# Interface changes in a minibinder against a Brevibacterium acetyltransferase

The target is a GNAT-family acetyltransferase from Brevibacterium.

Target sequence: MNFRGATEPSTSQLLEPFLLQCINWSGTNTSFDELDQQARSYVEDWGREGDHALIAWDGDKAVGAAWARFLPNGYGYIADDIPELGVAVIPEYQGRGIATKLISKLHAKLYDEGIESVCLSVNHGNPAAALFAQLGYITAGESGNSSLMIASI

Starting binder sequence: QPINLEDPFLKLARGEKLPENSRAYVADPKGKKIFIKVALFLAKRGEEEGNELKKAAYDRALENLKKF

Predicted complex (target, then binder):
């Protein structure tokens, strides 16, 4: 398994299926074209200042991704100096610690850039909340059907 | 213990003991700084919602954070 940074504008397209997996966590079939601007902003126009993405590769197959972006209008927004994190691993590759490695490596990259914390929004009932808690994320409030979580890195 | 079982900011507001993970987090100056930012955010959101009880609770959490 190769973990590689992704910085090119084409990273947007590479992240799209992983964003959709986050959105469709409960088994829905929302397509990228159905997303509103708020959801699309998590991956579109990749290459902004502060963007970081890490892809897990099995040969030529992208099997997982973790990414971070400053999102003033994001679902998990807390403060301007706290980026939001997204993470997904395709079902066939889940249960192998790939998400943990992606998140840990992404945190290290953010730390090297002087970032002190990372936040996210996770829907109620999503099993990923337990993973985030194990990685040191704490609940920072509620927003609709989601919990806001934050970690010091 | 995972801190997602109870809201640590409401525990702070009530003067209750924080779970071990939250307590260790705020003992670190970086973690305390983040707790302060979150409490400010939650208080502002309570004010914007017109929820005076929620705003007051998070303002009290901020006051109690200064004691760490």
């Amino acid at each position: 398994m190769n973990f590689r940074g992704a910085t090119e504008p084409s990273t947007s397209q590479l992240l799209e299926p992983f964003l959709l997996q986050c959105i469709n966590w409960s088994g829905t079939n929302t397509s990228f074209d159905e997303l509103d601007q708020q959801a699309r902003s998590y991956v579109e126009d990749w290459g902004r200042e502060g963007d970081h993405a890490l892809i897990a590769w099995d040969g030529d197959k992208a099997v997982g991704a973790a990414w971070a972006r400053f999102l003033p209008n994001g679902y998990g927004y807390i403060a301007d100096d706290i980026p939001e994190l997204g993470v997904a691993v395709i079902p066939e590759y889940q249960g192998r610690g790939i998400a943990t490695k992606l998140i840990s490596k992404l945190h290290a990259k953010l730390y090297d850039e002087g970032i002190e914390s990372v936040c996210l929004s996770v829907n109620h009932g999503n099993p990923a909340a337990a993973l985030f808690a194990q990685l040191g994320y704490i609940t920072a409030g509620e927003s609709g059907n989601s919990s806001l979580m934050i970690a010091s890195i | 213990q995972p801190i997602n079982l109870e809201d640590p900011f409401l525990k702070l507001a009530r003067g209750e003991k924080l779970p071990e993970n939250s307590r260790a987090y705020v003992a670190d100056p970086k973690g305390k700084k983040i707790f302060i930012k979150v409490a400010l955010f939650l208080a502002k959101r309570g004010e914007e919602e017109g929820n005076e009880l929620k705003k007051a609770a998070y303002d009290r959490a901020l006051e109690n954070l200064k004691k760490f």

All structures and binding outcomes described here are computed predictions rather than experimental measurements.

## The helical face against the target's strands

The first candidate changes the binder by Lys33Gln and Ile34Val, and its predicted effect is, in a word, neutral. In helix 3, Gln33 gives up the salt bridge to target Glu116, while Val34 keeps target Ile150 and trades Ser117 for Ile138 and Ser152. The salt bridge may be dispensable, or the changes may offset each other. The starting design remains the parent sequence, the best so far and the basis of the next candidate.

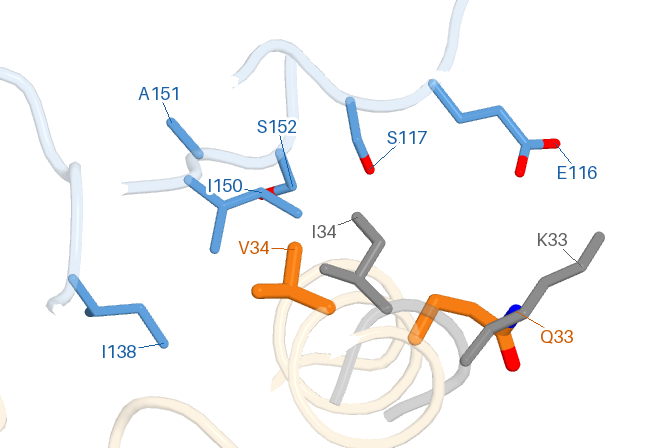
Lys33Gln and Ile34Val near target Glu116, Ser117 and Ile150, with old side chains gray, new ones orange and target residues blue. Throughout, dashed lines are the polar contacts of just the one model drawn; a bond that most other predictions lack is treated as absent in the text.

For Tyr25Asn, modelled binding shows a loss relative to the parent sequence. Tyr25, in binder helix 2, rests against target Ile138, Ala151 and Ser152 and hydrogen-bonds to the Ser152 backbone. With asparagine the binder cannot be placed reliably, perhaps because a short amide replaces neither the ring's surface nor its reach.

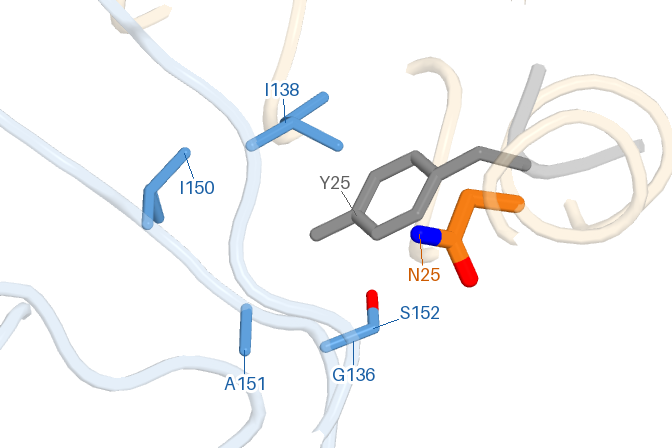
Tyr25Asn beside target Ile138, Ala151 and Ser152.

When it comes to Ile34Val with Val38Ala, predicted binding gets worse. Binder Val34 retains target Ile150, but Ala38 only grazes target Ile78 and Ala140, where valine packed against both and against Ile150. Lost hydrophobic bulk is a plausible cause, although neither change is tested alone.

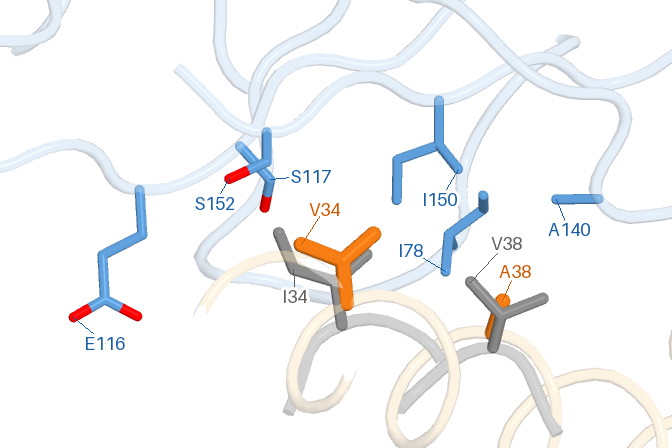
Ile34Val and Val38Ala with target Ile78, Ala140 and Ile150.

Versus the parent sequence, Tyr25His is predicted to bind worse. Histidine merely brushes target Gly136 and Ser152, losing tyrosine's hydrogen bond and its packing against target Ile138. A smaller, more polar ring appears insufficient here.

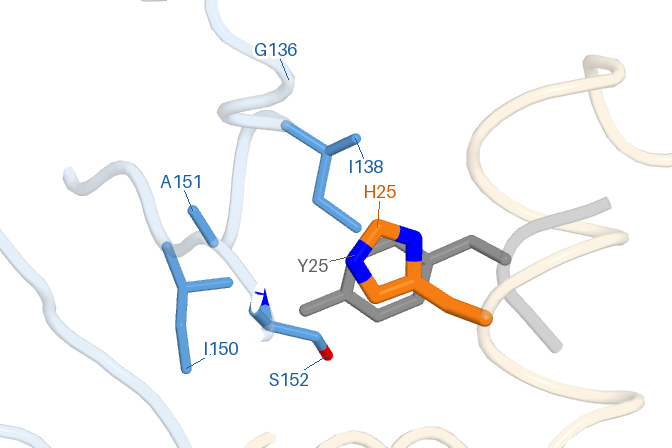
Tyr25His near target Gly136, Ile138 and Ser152.

With Phe9Leu and Phe41Tyr applied, binding is expected to be reduced. Originally, Phe9 in binder helix 1 contacts target Ala140, and Phe41 in helix 3 lies against target Tyr77, Ile78 and Leu148. The candidate has no dependable pose. An added hydroxyl could be costly in that largely nonpolar patch, but this pair does not separate the two effects.

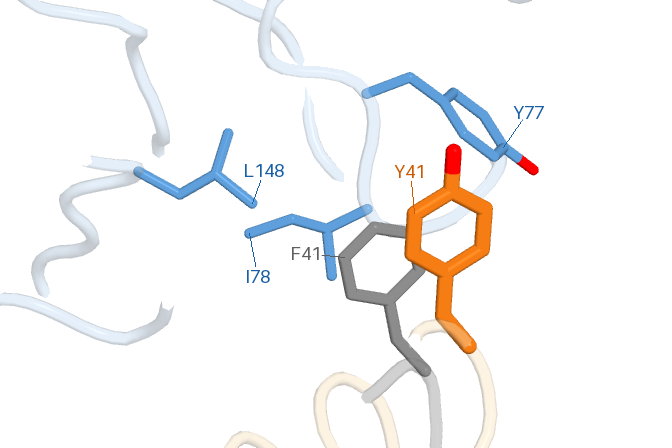
Phe41Tyr with target Tyr77, Ile78 and Leu148.

The computed consequence of Tyr25Asn with Lys30Tyr is greatly weakened binding. In the parent sequence, Tyr25 packs on target Ile138, whereas Lys30 in helix 3 only skims target Tyr111 and Ser152. The new complex is too uncertain to assign contacts. Since Tyr25Asn alone costs less, Lys30Tyr seems to add a penalty.

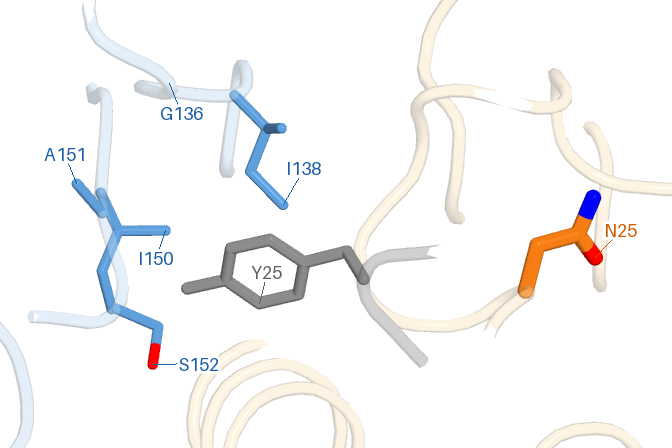
Tyr25Asn, overlaid on the earlier design's pose, near target Ile138 and Ser152.

Phe9Leu alone is predicted to be, in a word, better. Leu9 loses the contact with target Ala140, and the pose shifts. Binder Pro2 now meets target Ala133, binder Ile3 forms a backbone-to-backbone hydrogen bond with target Thr139, and binder Asn4 packs against that threonine. Meanwhile, binder Tyr25 releases target Ala151 and Ser152.

The smaller side chain may let the binder's N-terminus settle along the target strand. The result also points to Phe41Tyr as the likely liability in the earlier pair. Phe9Leu is carried forward into the parent sequence.

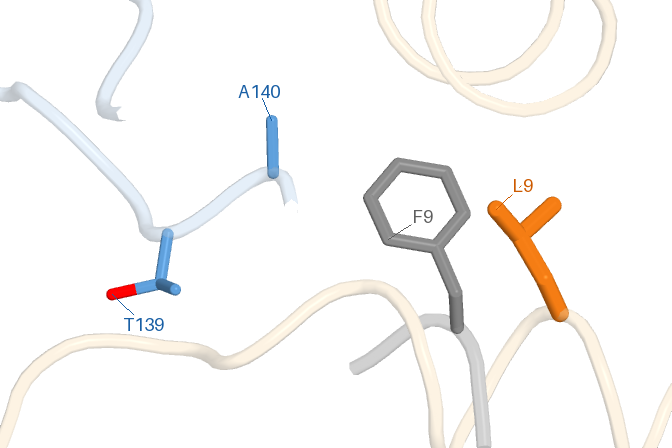
Phe9Leu beside target Thr139 and Ala140.

## The N-terminal segment and the surface around target Ile138

For Asp7Asn with Phe68Gln, modelled binding shows a loss relative to the new parent sequence. Neither original residue contacts the target steadily. Gln68, at the binder's C-terminus, stays unengaged, while Asn7 lightly touches target Thr139 through Glu142. The binder moves and its Ile3 loses the backbone bond to target Thr139, an effect that cannot be assigned to either change alone.

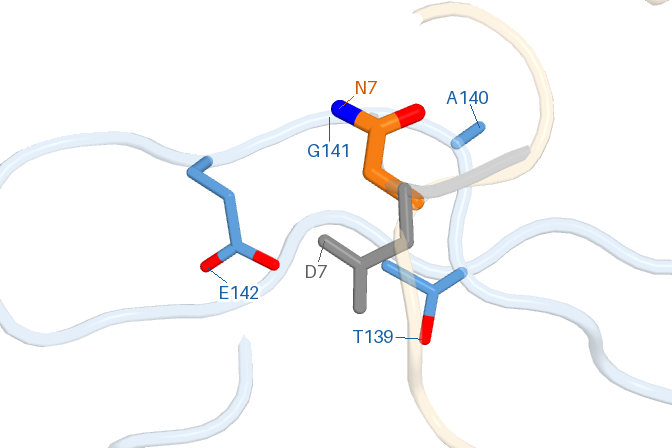
Asp7Asn near target Thr139 through Glu142, with the old binder overlaid on the new pose.

As for Glu6Asn, predicted binding gets worse. Glu6, in binder helix 1, lies against target Gly141, whereas asparagine makes no lasting contact, and packing by binder Pro2, Ile3 and Asn4 also disappears. Glycine leaves the target backbone exposed, and glutamate's longer side chain may be suited to covering it.

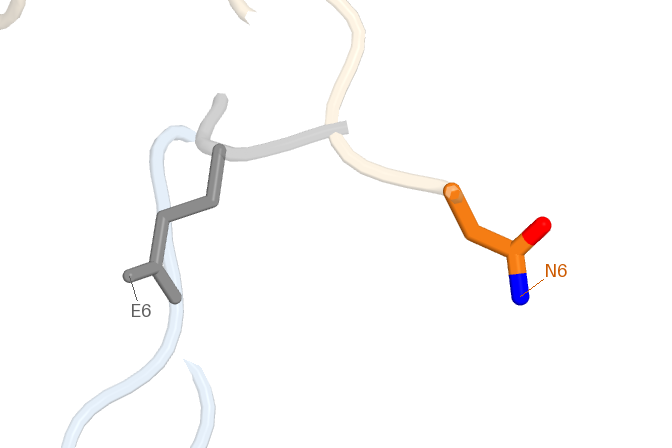
Glu6Asn, with the old binder superposed on the new pose.

Versus the parent sequence, Asn4Met is predicted to bind far worse. This binder loop position loses its packing against target Thr139, and the pose shifts, breaking the neighbouring Ile3 backbone bond. A compact polar amide may support a local conformation that the longer, nonpolar methionine does not.

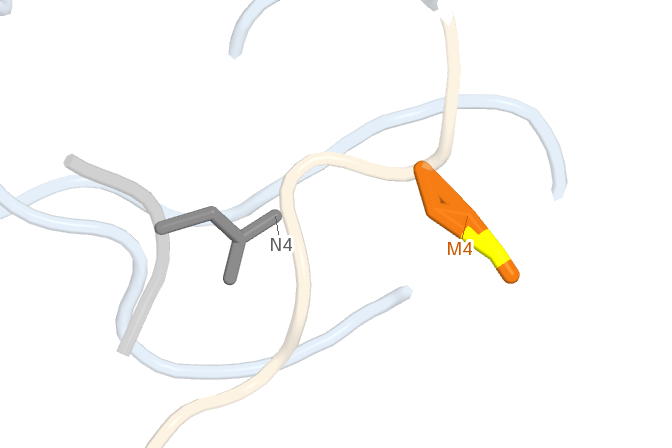
Asn4Met, with the old binder placed on the new pose.

With Tyr25Trp applied, binding is expected to be reduced. Both rings lie against target Ile138, so the contacts do not explain the difference. Tyrosine stays in the parent sequence.

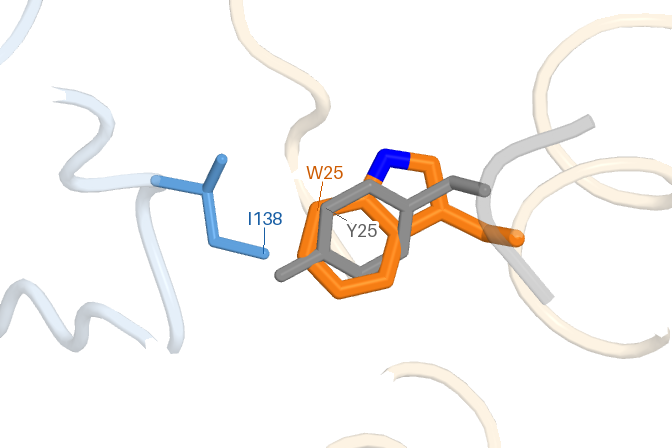
Tyr25Trp beside target Ile138.

The computed consequence of Leu5Arg is much weaker binding. Leu5, in binder helix 1, both packs against target Ile138 and pairs its backbone with target Thr139. Arginine keeps neither interaction, and the binder shifts, regaining some of the starting design's helical contacts while losing N-terminal ones. A charged group probably suits this hydrophobic site poorly.

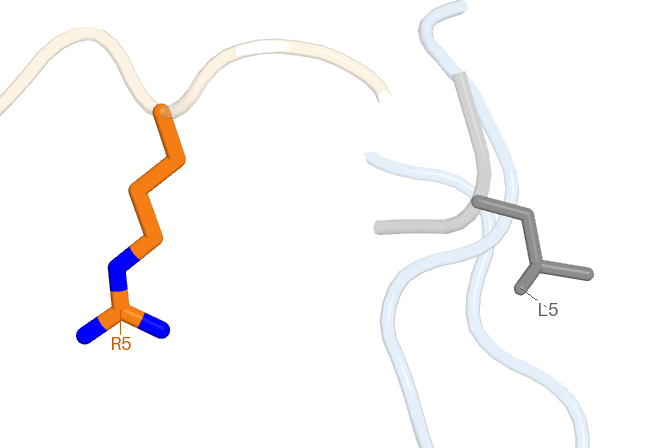
Leu5Arg, with the old binder overlaid on the new pose.

Asn4Ala is predicted to be, in short, far worse. Packing against target Thr139 gives way to a backbone hydrogen bond with target Glu142 in a shifted pose, and binder Ile3 loses its hold on the strand. Because a small replacement fares poorly too, excess bulk alone cannot explain this position's sensitivity.

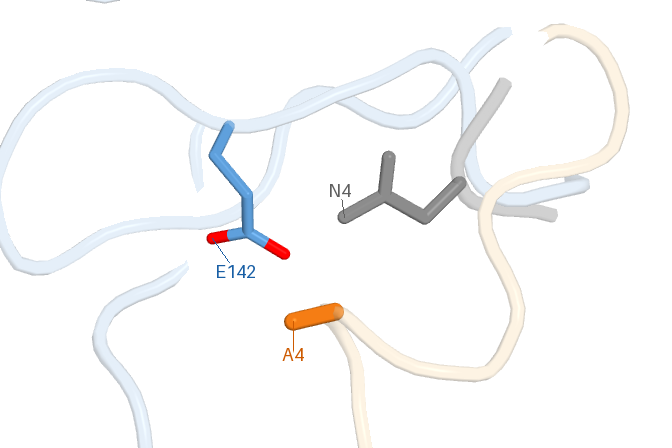
Asn4Ala near target Glu142, with the old binder superposed on the new pose.

## Helix 3 and the start of helix 1

For Lys30Phe, modelled binding shows a large loss relative to the parent sequence. Binder Lys30 only grazes target Ser152 and Ile153, yet phenylalanine leaves no reliable docking arrangement. Such light contacts do not explain the loss, but together with Lys30Tyr it suggests that this peripheral site tolerates aromatic rings poorly.

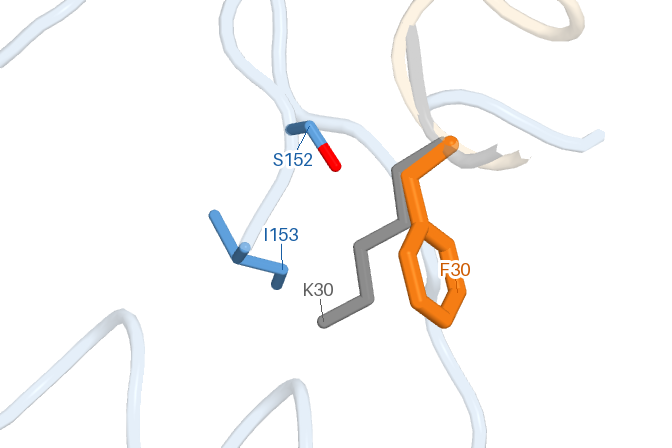
Lys30Phe beside target Ser152 and Ile153.

When it comes to Asn4Phe, predicted binding gets worse. Where asparagine packed against target Thr139, the ring only brushes Thr139 and Glu142, and binder Pro2 and Ile3 disengage as the pose moves. The penalty is smaller than with methionine or alanine, but all three nonpolar replacements suggest a role for asparagine's shape or polarity.

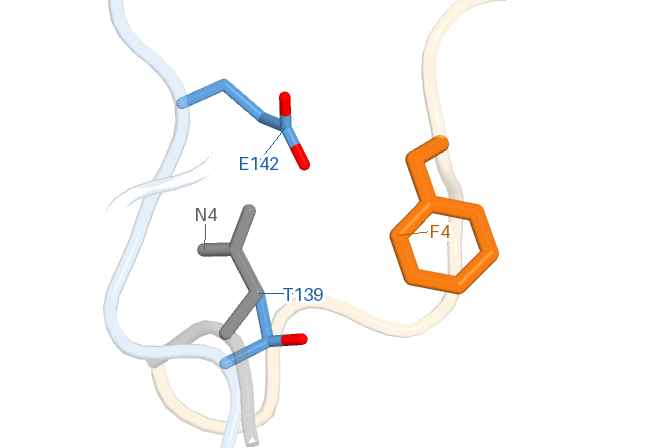
Asn4Phe near target Thr139 and Glu142, with the old binder placed on the new pose.

Versus the parent sequence, Glu6Asp is predicted to bind worse. Aspartate preserves the charge but loses the contact with target Gly141, and the shifted binder again loses its Ile3 backbone bond. Taken with Glu6Asn, this suggests that side-chain length matters and that negative charge is not enough.

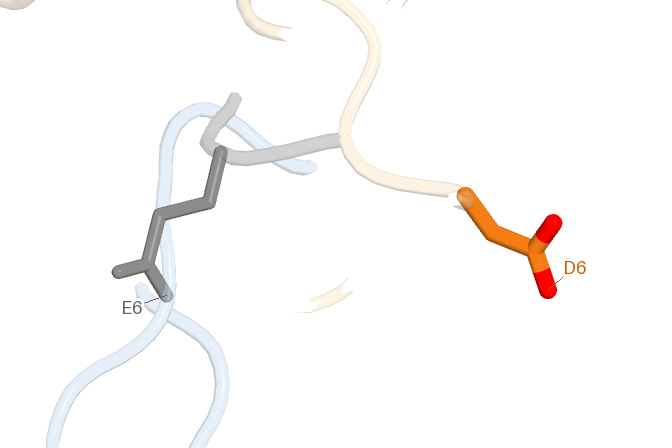
Glu6Asp, with the old binder overlaid on the new pose.

With Lys37Phe applied, binding is expected to be sharply reduced. Lys37, in binder helix 3, forms a salt bridge with Asp81 and rests against Ile82 in a target loop. Lysine offers both a positive tip and a hydrocarbon stem, whereas phenylalanine cannot pair with the acid, which may be why no trustworthy pose emerges.

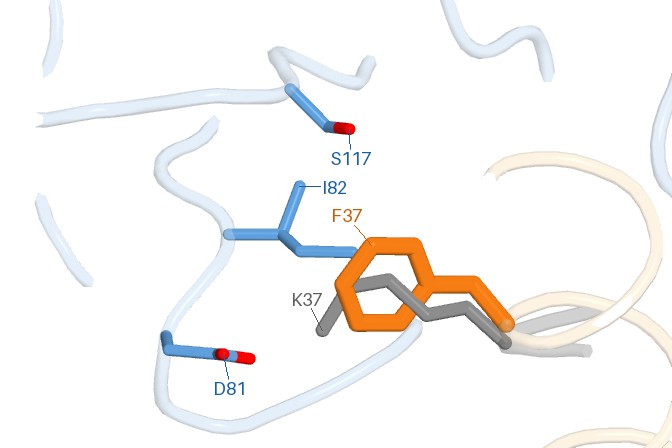
Lys37Phe with target Asp81, Ile82 and Ser117.

The computed consequence of Leu40Glu with Glu48Lys is strengthened binding. Neither helix 3 position touches the target steadily before or after, so direct contacts offer no explanation. Altered surface polarity or charge distribution might favor the binder's fold, though neither change can be credited separately. Both enter the parent sequence.

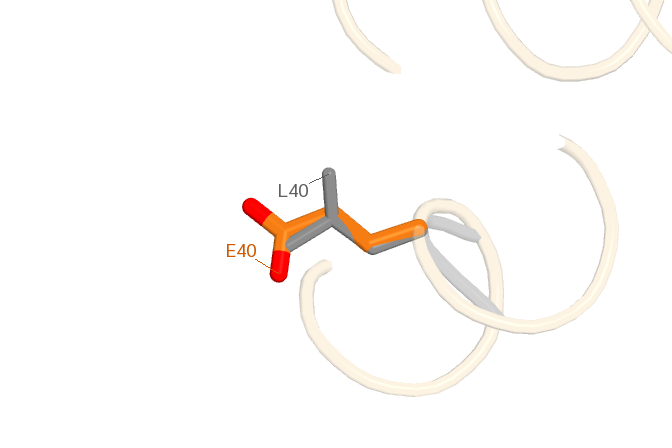
Close-up of Leu40Glu on the binder.

Pro8Ala is predicted to be, in short, far better. Neither residue at this helix 1 position has a stable target contact. Elsewhere, however, binder Leu5 gains packing against target Ala140, binder Glu6 hydrogen-bonds to the backbone of target Glu142, and binder Phe41 regains target Tyr77. Removing proline's backbone constraint may let the helix seat its neighbours more closely. The change is retained.

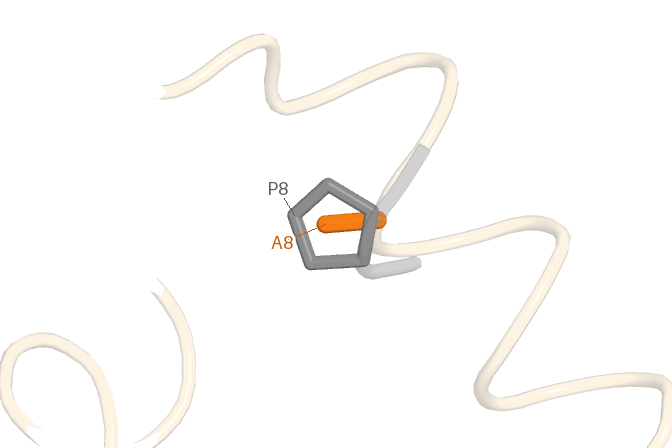
Close-up of Pro8Ala on the binder.

## The interface as a whole

The best design carries Pro8Ala, Phe9Leu, Leu40Glu and Glu48Lys. It is predicted to bind far better than the starting design, and its interface is modelled with confidence.

Final binder sequence: QPINLEDALLKLARGEKLPENSRAYVADPKGKKIFIKVAEFLAKRGEKEGNELKKAAYDRALENLKKF

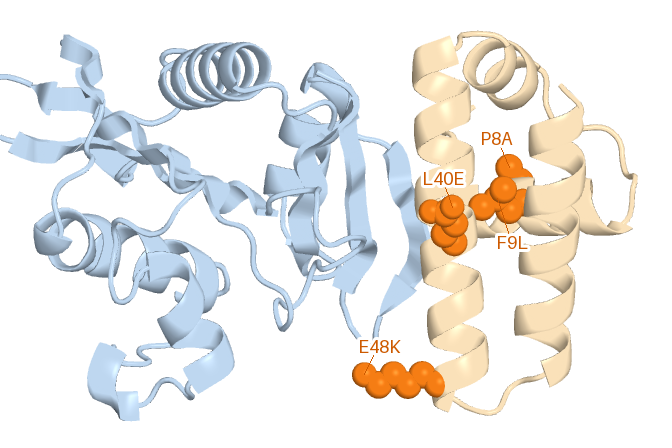
The final complex, with the target pale blue, the binder pale orange and the side chains that differ from the start as orange spheres.

The predictions favor a binder whose N-terminal segment pairs with the target strand around Thr139 and Ala140, through the backbones of binder Ile3, Leu5 and Glu6. Hydrophobic side chains at binder positions 3 and 5 cover target Ile138, asparagine at 4 lies against target Thr139, and glutamate at 6 reaches target Gly141 and Glu142. Alanine at 8 and leucine at 9 appear to support this arrangement indirectly, since none of the retained changes makes a steady target contact itself.

On the binder's other helices, the predictions favor tyrosine at 25 against target Ile138, aliphatic residues at 34 and 38 against target Ile150, and phenylalanine at 41 against target Tyr77, Ile78 and Leu148. Binder Lys37 pairs with target Asp81, and binder Arg45 bonds to the target Glu142 backbone. The bridge from binder Lys33 to target Glu116 persists but may matter less.

The predictions disfavor aromatic rings at binder positions 30 and 37, arginine at 5, nonpolar replacements at 4, shorter side chains at 6, and asparagine, histidine or tryptophan at 25. Less certainly, because they appear only in paired changes, they also disfavor alanine at 38 and tyrosine at 41.